Side-chain replacements in a nanobody designed against a BrnT family toxin

The target is a BrnT family toxin from Pseudomonadota. Its site consists of β-strands, adjoining loops and a helix near the C-terminus, with a hydrophobic patch bordered by charged residues.

Target sequence: MRFVYDTKKAQSNLETKDVNFADADKFEWNKALITEDARREYSEVRKLAYGKLAGRLTVMVYTERADVIRIISWRKANKREVAMYEKVQD

Starting nanobody (VHH) sequence: QLQLVESGGGLVQAGGSLRLSCTASGSTQAMGWFRQGPGKEREFVAVISVALGNTYYVDSVKGRFTISRDNAKNTLYLQMNSLKSEDTAVYYCAASRGSEFFGFDYWGKGTRVTVSS

This is the structural model for those sequences.
Amino acid sequence: MRFVYDTKKAQSNLETKDVNFADADKFEWNKALITEDARREYSEVRKLAYGKLAGRLTVMVYTERADVIRIISWRKANKREVAMYEKVQD
Amino acid sequence: QLQLVESGGGLVQAGGSLRLSCTASGSTQAMGWFRQGPGKEREFVAVISVALGNTYYVDSVKGRFTISRDNAKNTLYLQMNSLKSEDTAVYYCAASRGSEFFGFDYWGKGTRVTVSS
Repeated sequence: MRFVYDTKKAQSNLETKDVNFADADKFEWNKALITEDARREYSEVRKLAYGKLAGRLTVMVYTERADVIRIISWRKANKREVAMYEKVQD
Repeated sequence: QLQLVESGGGLVQAGGSLRLSCTASGSTQAMGWFRQGPGKEREFVAVISVALGNTYYVDSVKGRFTISRDNAKNTLYLQMNSLKSEDTAVYYCAASRGSEFFGFDYWGKGTRVTVSS
């Protein structure tokens, strides 16, 4: 699994959301809840992954082609999202 | 407003099977099943992503229950196999719409499932 991203977006994400795109390989993909981001019509299909990074639930917005994941944004989950993730995981 | 109409509940013997249905009156981002047993809090059972078809289940029903959706009929299903007395509950269809995948703001009236020994 290979990760790519825009360097300026990664720096902005770290500064404003305290999540480093460089940590993408530490994201717990095996327990992630994955869906399509159908909130808007995008030119490219966007996915949402709800998964833990260093014990904290996060939400990654990404696109995928073959084995390459392009990270668009990555944030800490809000309280409602944490509560539901925990119910889904048990 | 989005309307959700459940059907398929009933009385069934332990070890038996039952199929629940829920028809949605409009588009949804996610649809799912929740249940509330006697004297218990409402609990998550299963959810499906409408666009991707990904499914997620609470551990207690994995391997026994299958959530699915018929896109043409805008209908959500829950196939319940190997039913146990602890599965006795009112089952609710729920749906999300808008900005949060887990924002289940729309609920059906529920359908009762009773599992007898």

All structures are predicted, and every binding outcome is inferred from them rather than measured. Residues are numbered sequentially along each chain, not by an antibody scheme. At the start, the binder's CDR2 loop lies along the target strand from Leu33 to Glu36, while CDR3 reaches target Tyr50 and the helix around Met84. Each candidate is built from, and compared with, the best design so far.

Checked in silico, A30N looks like an upgrade. Ala30, in the binder's CDR1, has no consistent contact with the target, whereas asparagine hydrogen-bonds to target Thr35, probably helping to fasten the loop to the strand. Elsewhere, binder Leu52, Ser99 and Phe101 gain contacts with target Lys47, Arg39 and Leu33, respectively, and binder Glu100 loses its hydrogen bond to target Asn78. A30N is carried forward.

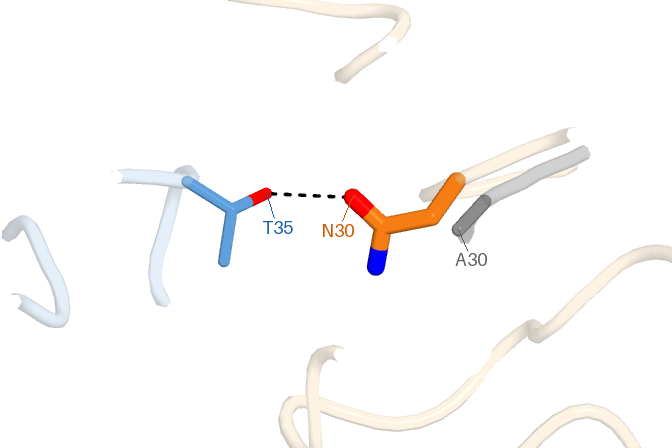
A30N is shown beside target Thr35, with the old side chain in gray, the new one in orange and the target in blue. Here and below, any dashes link polar atoms that lie close in one sampled model; the text goes by what most predictions agree on, which may be fewer bonds.

The predicted affinity of the F101W/F102T candidate decreases sharply. In CDR3, Phe101 rests against target Leu33, Thr35 and Tyr50, and Phe102 sits between the strands and the helix, among residues that include target Leu33, Tyr50 and Met84. The candidate cannot be placed reliably on the target. Tryptophan may crowd the strand, or threonine may leave the hydrophobic patch uncovered, but the effects cannot be separated.

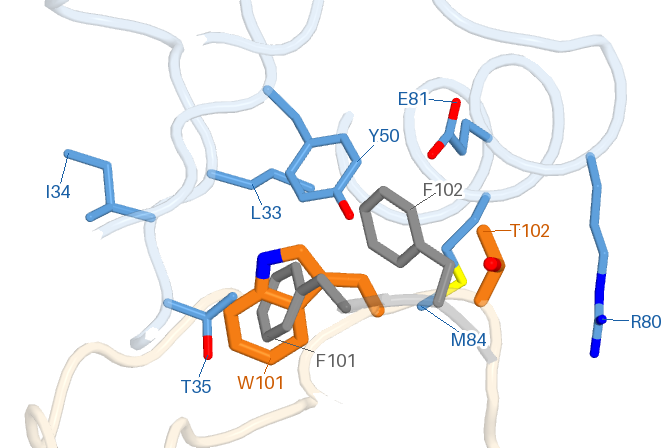
F101W/F102T is shown with target Leu33, Thr35, Tyr50, Met84 and their neighbors.

For F102Y, the modelled strength of binding shrinks. Tyrosine adds only a hydroxyl to the ring lying against target Leu33 and Met84, yet no dependable binding geometry emerges. The largely nonpolar surroundings may offer that group too little room or no suitable hydrogen-bond partner.

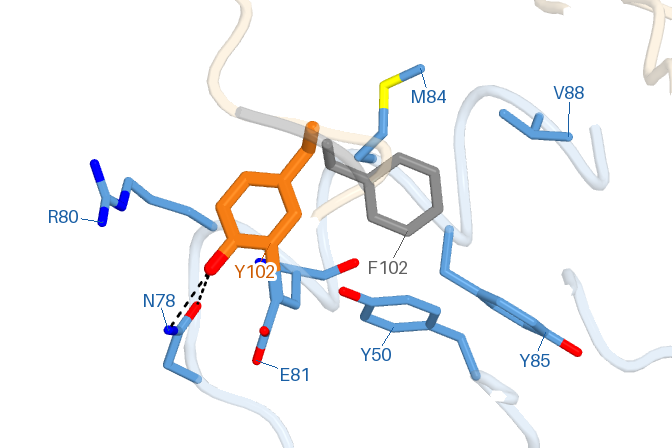
F102Y is shown among target residues including Tyr50, Glu81, Met84 and Tyr85.

By the model's reckoning, Q29P binds about as well as the best design so far. Binder Gln29 touches target Ala38 and hydrogen-bonds to the backbone of target Glu36, while proline keeps only the Ala38 contact. That hydrogen bond therefore seems to contribute little. Gln29 is retained.

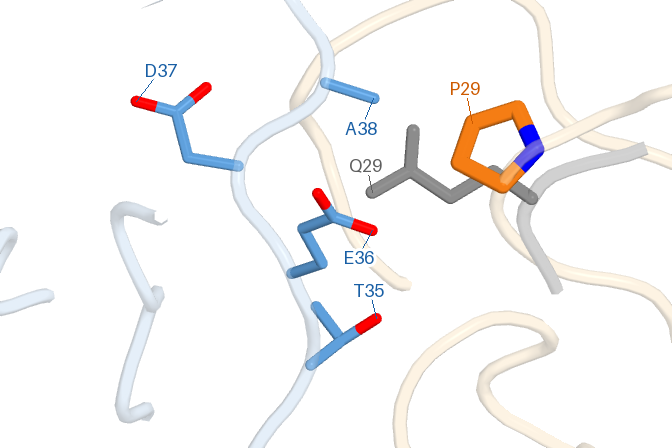
Q29P is shown beside the target segment from Thr35 to Ala38.

In silico, A51S/F101L comes out as an improvement. In CDR2, serine keeps alanine's contact with target Glu36 and adds a hydrogen bond to it. Leu101 meets target Leu33, Thr35 and Tyr50 as phenylalanine does, and its backbone still bonds to Tyr50, so an aromatic ring appears unnecessary. Binder Glu100 gains a salt bridge with target Arg75 and binder Tyr56 a contact with target Val88, while binder Gln29 loses its bond to the target backbone. Neither replacement can be credited alone, and both are carried forward.

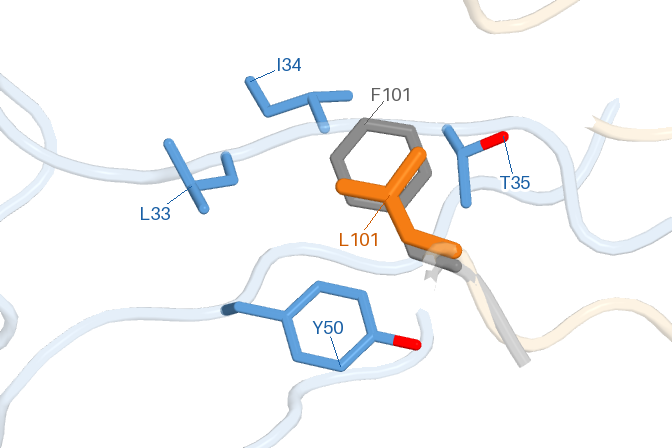
F101L is shown with target Leu33, Ile34, Thr35 and Tyr50.

Computed affinity falls steeply with Y56K/F102R. Binder Tyr56, just beyond CDR2, lies against target Leu33 and Val88 and hydrogen-bonds to the Ile34 backbone, while binder Phe102 covers target Leu33 and Met84. The candidate has no trustworthy bound arrangement, plausibly because both replacements bring charges onto a hydrophobic surface.

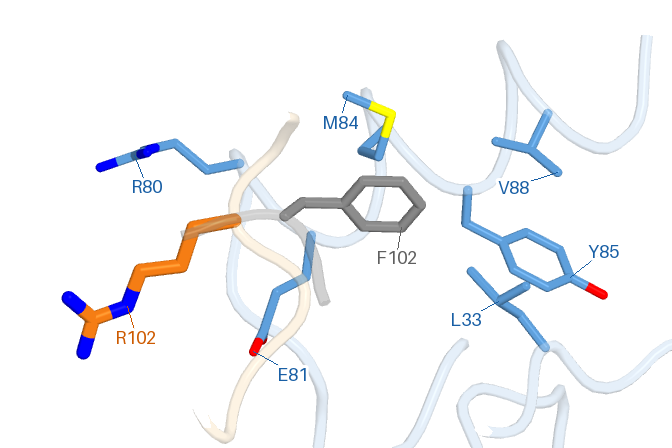
F102R is shown with target Leu33 and helix residues including Glu81, Met84 and Val88.

For N54M/Y56I, predicted binding weakens greatly. Binder Asn54 and Tyr56 both hydrogen-bond to the backbone of target Ile34, a role that methionine and isoleucine side chains are ill equipped to take over. The position of the nanobody becomes uncertain, which suggests that these polar groups help align it with the strand.

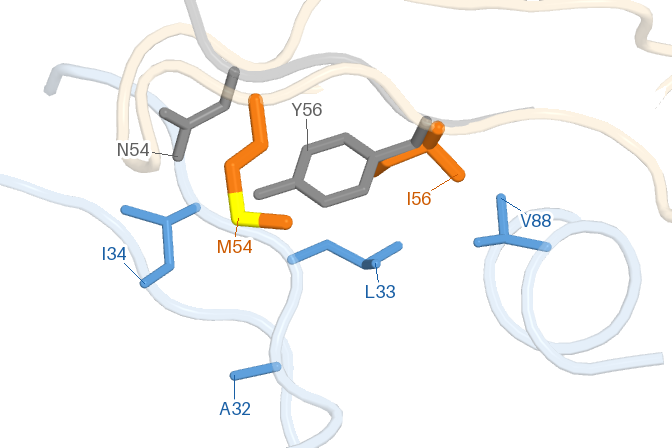
N54M/Y56I is laid onto the earlier design's pose, near target Ala32, Leu33, Ile34 and Val88.

The model rates Y56I alone a weaker binder than the best design so far. Isoleucine still touches target Leu33 and Val88, but the bond to the Ile34 backbone disappears and the nanobody shifts. Binder Asn30 and Ser49 lose their hydrogen bonds to target Thr35, and binder Phe34 leaves target Met84. New bonds from CDR1 to the target backbone at Glu36 and Arg40 apparently do not compensate. Hydrophobic contact alone seems insufficient at position 56.

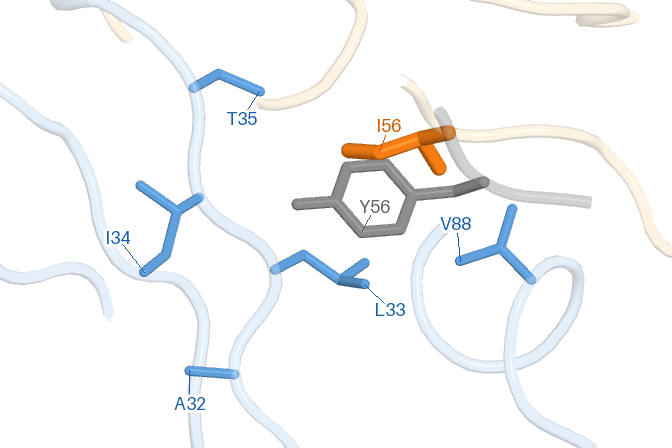
Y56I is shown with target Val88 and the segment from Ala32 to Thr35.

Checked computationally, L101M looks like a downgrade. Methionine preserves the contacts with target Thr35 and Tyr50, including the backbone hydrogen bond, but loses target Leu33. Leucine's branched side chain may fill this space better than a slender, flexible one.

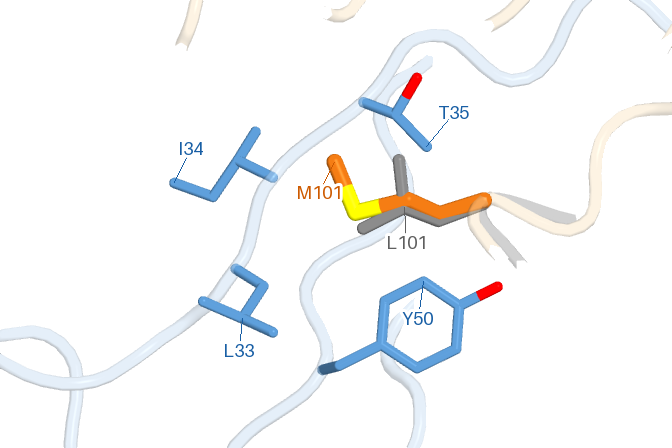
L101M is shown against target Leu33, Ile34, Thr35 and Tyr50.

The expected affinity of Y56F/F102W decreases by a wide margin, and no reliable complex is obtained. Phenylalanine lacks the hydroxyl with which binder Tyr56 can bond to target Ile34, and tryptophan may be too large for the space beside target Leu33 and Met84. Either could be responsible, but keeping both positions aromatic is evidently not enough.

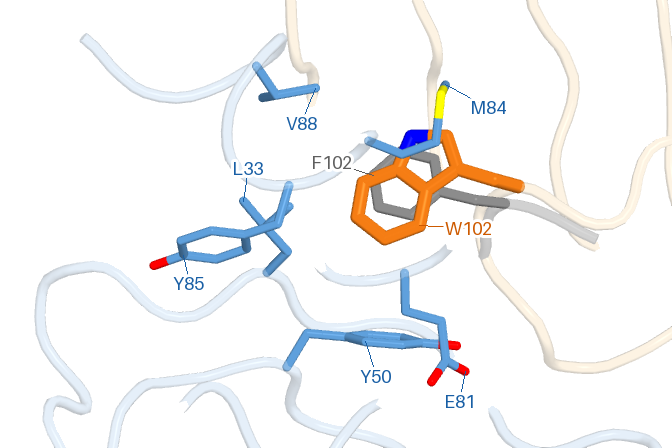
F102W is shown among target residues including Leu33, Tyr50, Met84 and Val88.

For N54R, the computed strength of binding shrinks. Arginine lies against target Ile34 without making asparagine's hydrogen bond to its backbone, and binder Tyr56 picks up a contact with target Asp90. Although arginine can donate hydrogen bonds, it is probably too long to supply this one.

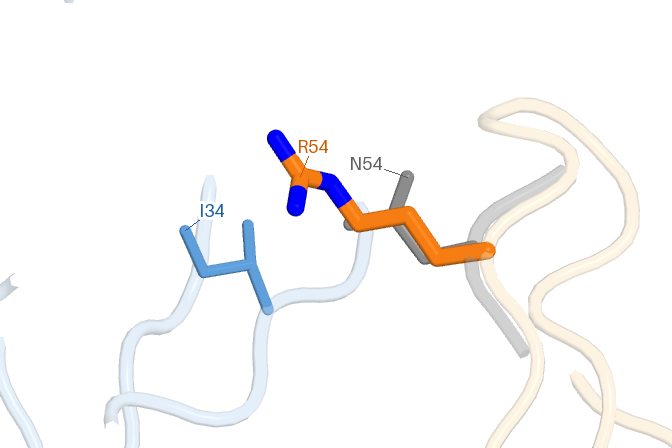
N54R is shown next to target Ile34.

By the model's reckoning, S99W binds less well than the best design so far. Ser99, in CDR3, touches target Asp37, and tryptophan extends to Arg39 and Leu48 as well. However, the salt bridge from binder Glu100 to target Arg75 is lost, along with the packing of binder Ser51 against target Glu36 and binder Tyr56 against target Val88. The bulky ring seems to gain local contact at the expense of the wider fit.

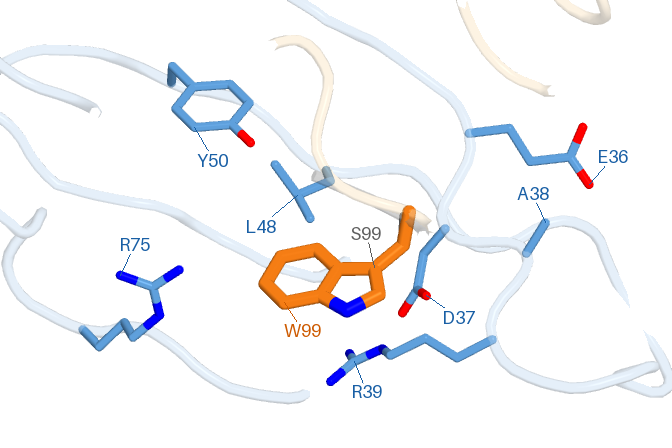
S99W is shown with target Asp37, Arg39, Leu48, Arg75 and nearby residues.

Evaluated in silico, S99A looks like a large upgrade. Alanine keeps the contact with target Asp37 and adds Leu48, while the salt bridge to target Arg75 survives. Binder Gln29 gains a hydrogen bond to the backbone of target Ala38, and binder Leu52 loses touch with target Lys47. A methyl group probably suits Leu48 better than serine's hydroxyl does, without the crowding of tryptophan. S99A is carried forward.

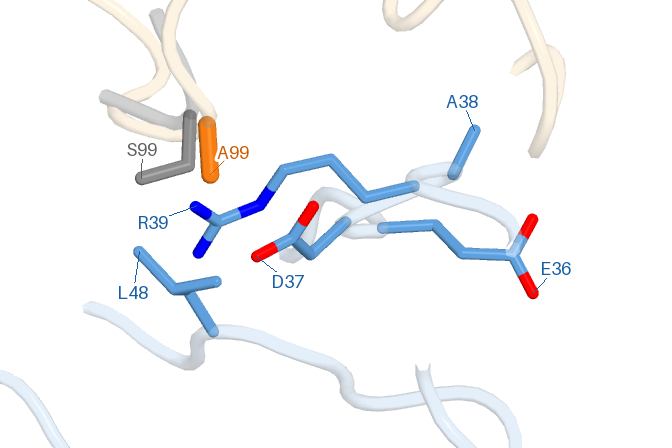
S99A is shown with target Leu48 and the segment from Glu36 to Arg39.

Predicted affinity decreases with N54M. Methionine only grazes target Ile34 and gives up the hydrogen bond to its backbone, although binder Gln29 gains packing against target Ala38. As with arginine, the result points to a need for a short polar side chain at position 54.

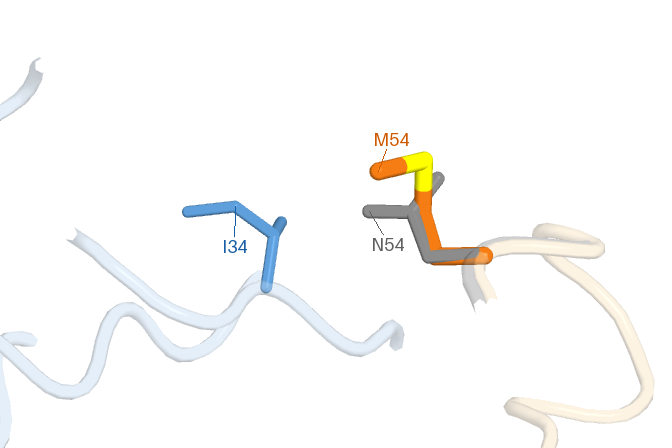
N54M is shown beside target Ile34.

For S49K/L101H, the modelled strength of binding drops severely. Binder Ser49 sits against target Thr35 and hydrogen-bonds to it, and binder Leu101 covers the same threonine along with target Leu33 and Tyr50. The candidate finds no convincing placement. Lysine may not fit where serine does, and histidine may be too polar, but neither is tested alone.

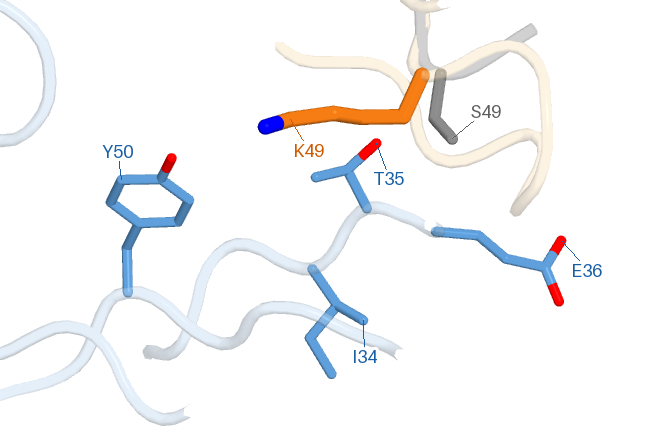
S49K is laid onto the earlier design's pose, near target Ile34, Thr35, Glu36 and Tyr50.

The model judges S51N/L52S a weaker binder than the best design so far. Asn51 touches target Glu36 and Ala38 but lacks serine's hydrogen bond to Glu36. Binder Leu52 spans target Ile34, Thr35 and Glu36, whereas serine there reaches only Glu36. Reduced coverage of the strand is a plausible cause, though the pairing leaves this open.

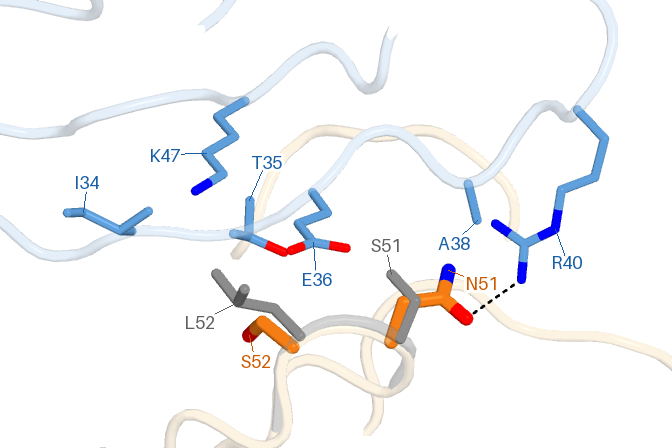
S51N/L52S is shown with target residues including Ile34, Thr35, Glu36 and Ala38.

In silico, F102E looks like a major downgrade. A carboxylate replaces the ring that covers target Leu33 and Met84, and the complex can no longer be modelled with confidence. Burying a charge there is likely to be costly, and nearby target Glu81 may add repulsion.

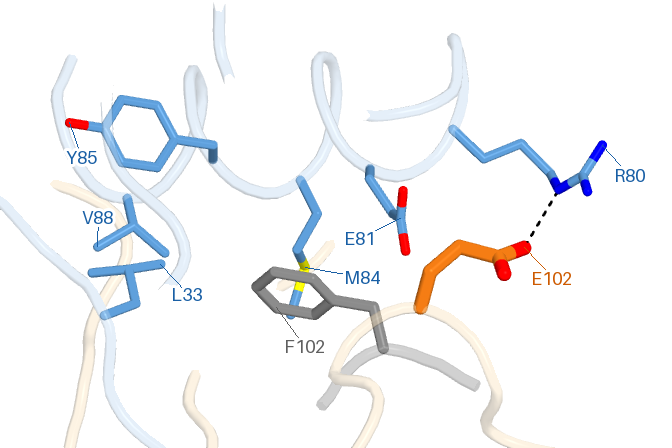
F102E is shown with target Leu33 and helix residues including Arg80, Glu81 and Met84.

The predicted affinity of S51K is roughly maintained. Lysine trades serine's hydrogen bond to target Glu36 for packing against Glu36 and Ala38, without forming a salt bridge. Binder Gln29 also gains packing against target Ala38 and a bond to the backbone of target Arg39. Position 51 thus appears fairly tolerant, and Ser51 is retained.

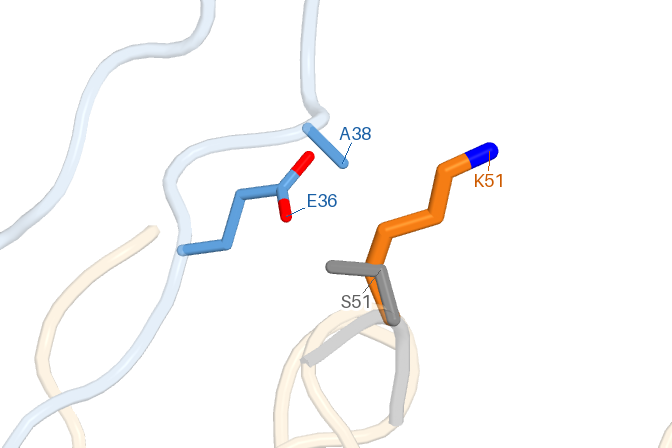
S51K is shown with target Glu36 and Ala38.

The best design overall carries A30N/A51S/S99A/F101L. It is predicted to bind far better than the starting nanobody, and its interface is modelled with confidence.

Final sequence: QLQLVESGGGLVQAGGSLRLSCTASGSTQNMGWFRQGPGKEREFVAVISVSLGNTYYVDSVKGRFTISRDNAKNTLYLQMNSLKSEDTAVYYCAASRGAELFGFDYWGKGTRVTVSS

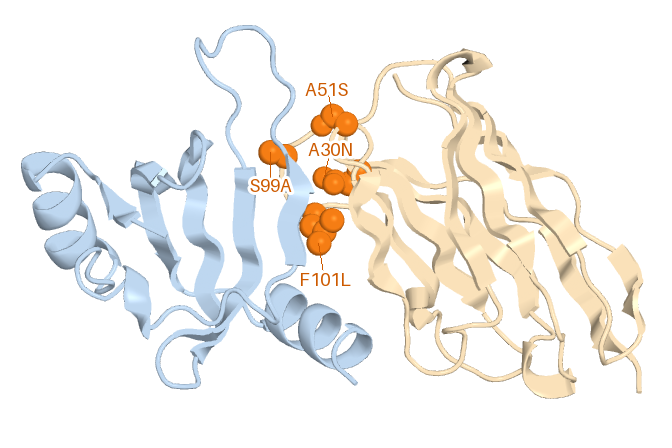
The final complex is shown with the target in pale blue, the binder in pale orange and the side chains that differ from the start as orange spheres.

The predictions favor a binder that hydrogen-bonds along the target strand and covers the hydrophobic patch beside it. On the strand, they favor binder Asn54 and Tyr56 for the backbone of target Ile34, the short polar Asn30 and Ser49 for target Thr35, and probably a nonpolar Leu52 lying alongside. Over target Leu33, Tyr50 and Met84, they favor leucine at binder position 101 and phenylalanine at 102. Position 99 does best with the small, nonpolar alanine against target Leu48, next to the salt bridge from binder Glu100 to target Arg75. Binder positions 29 and 51 allow some variation. The changes to avoid in the binder are bulk at 99, methionine at 101, long side chains at 54, loss of the hydrogen-bonding tyrosine at 56, and polar or charged groups at 102, where every candidate lacking phenylalanine is predicted to bind less well.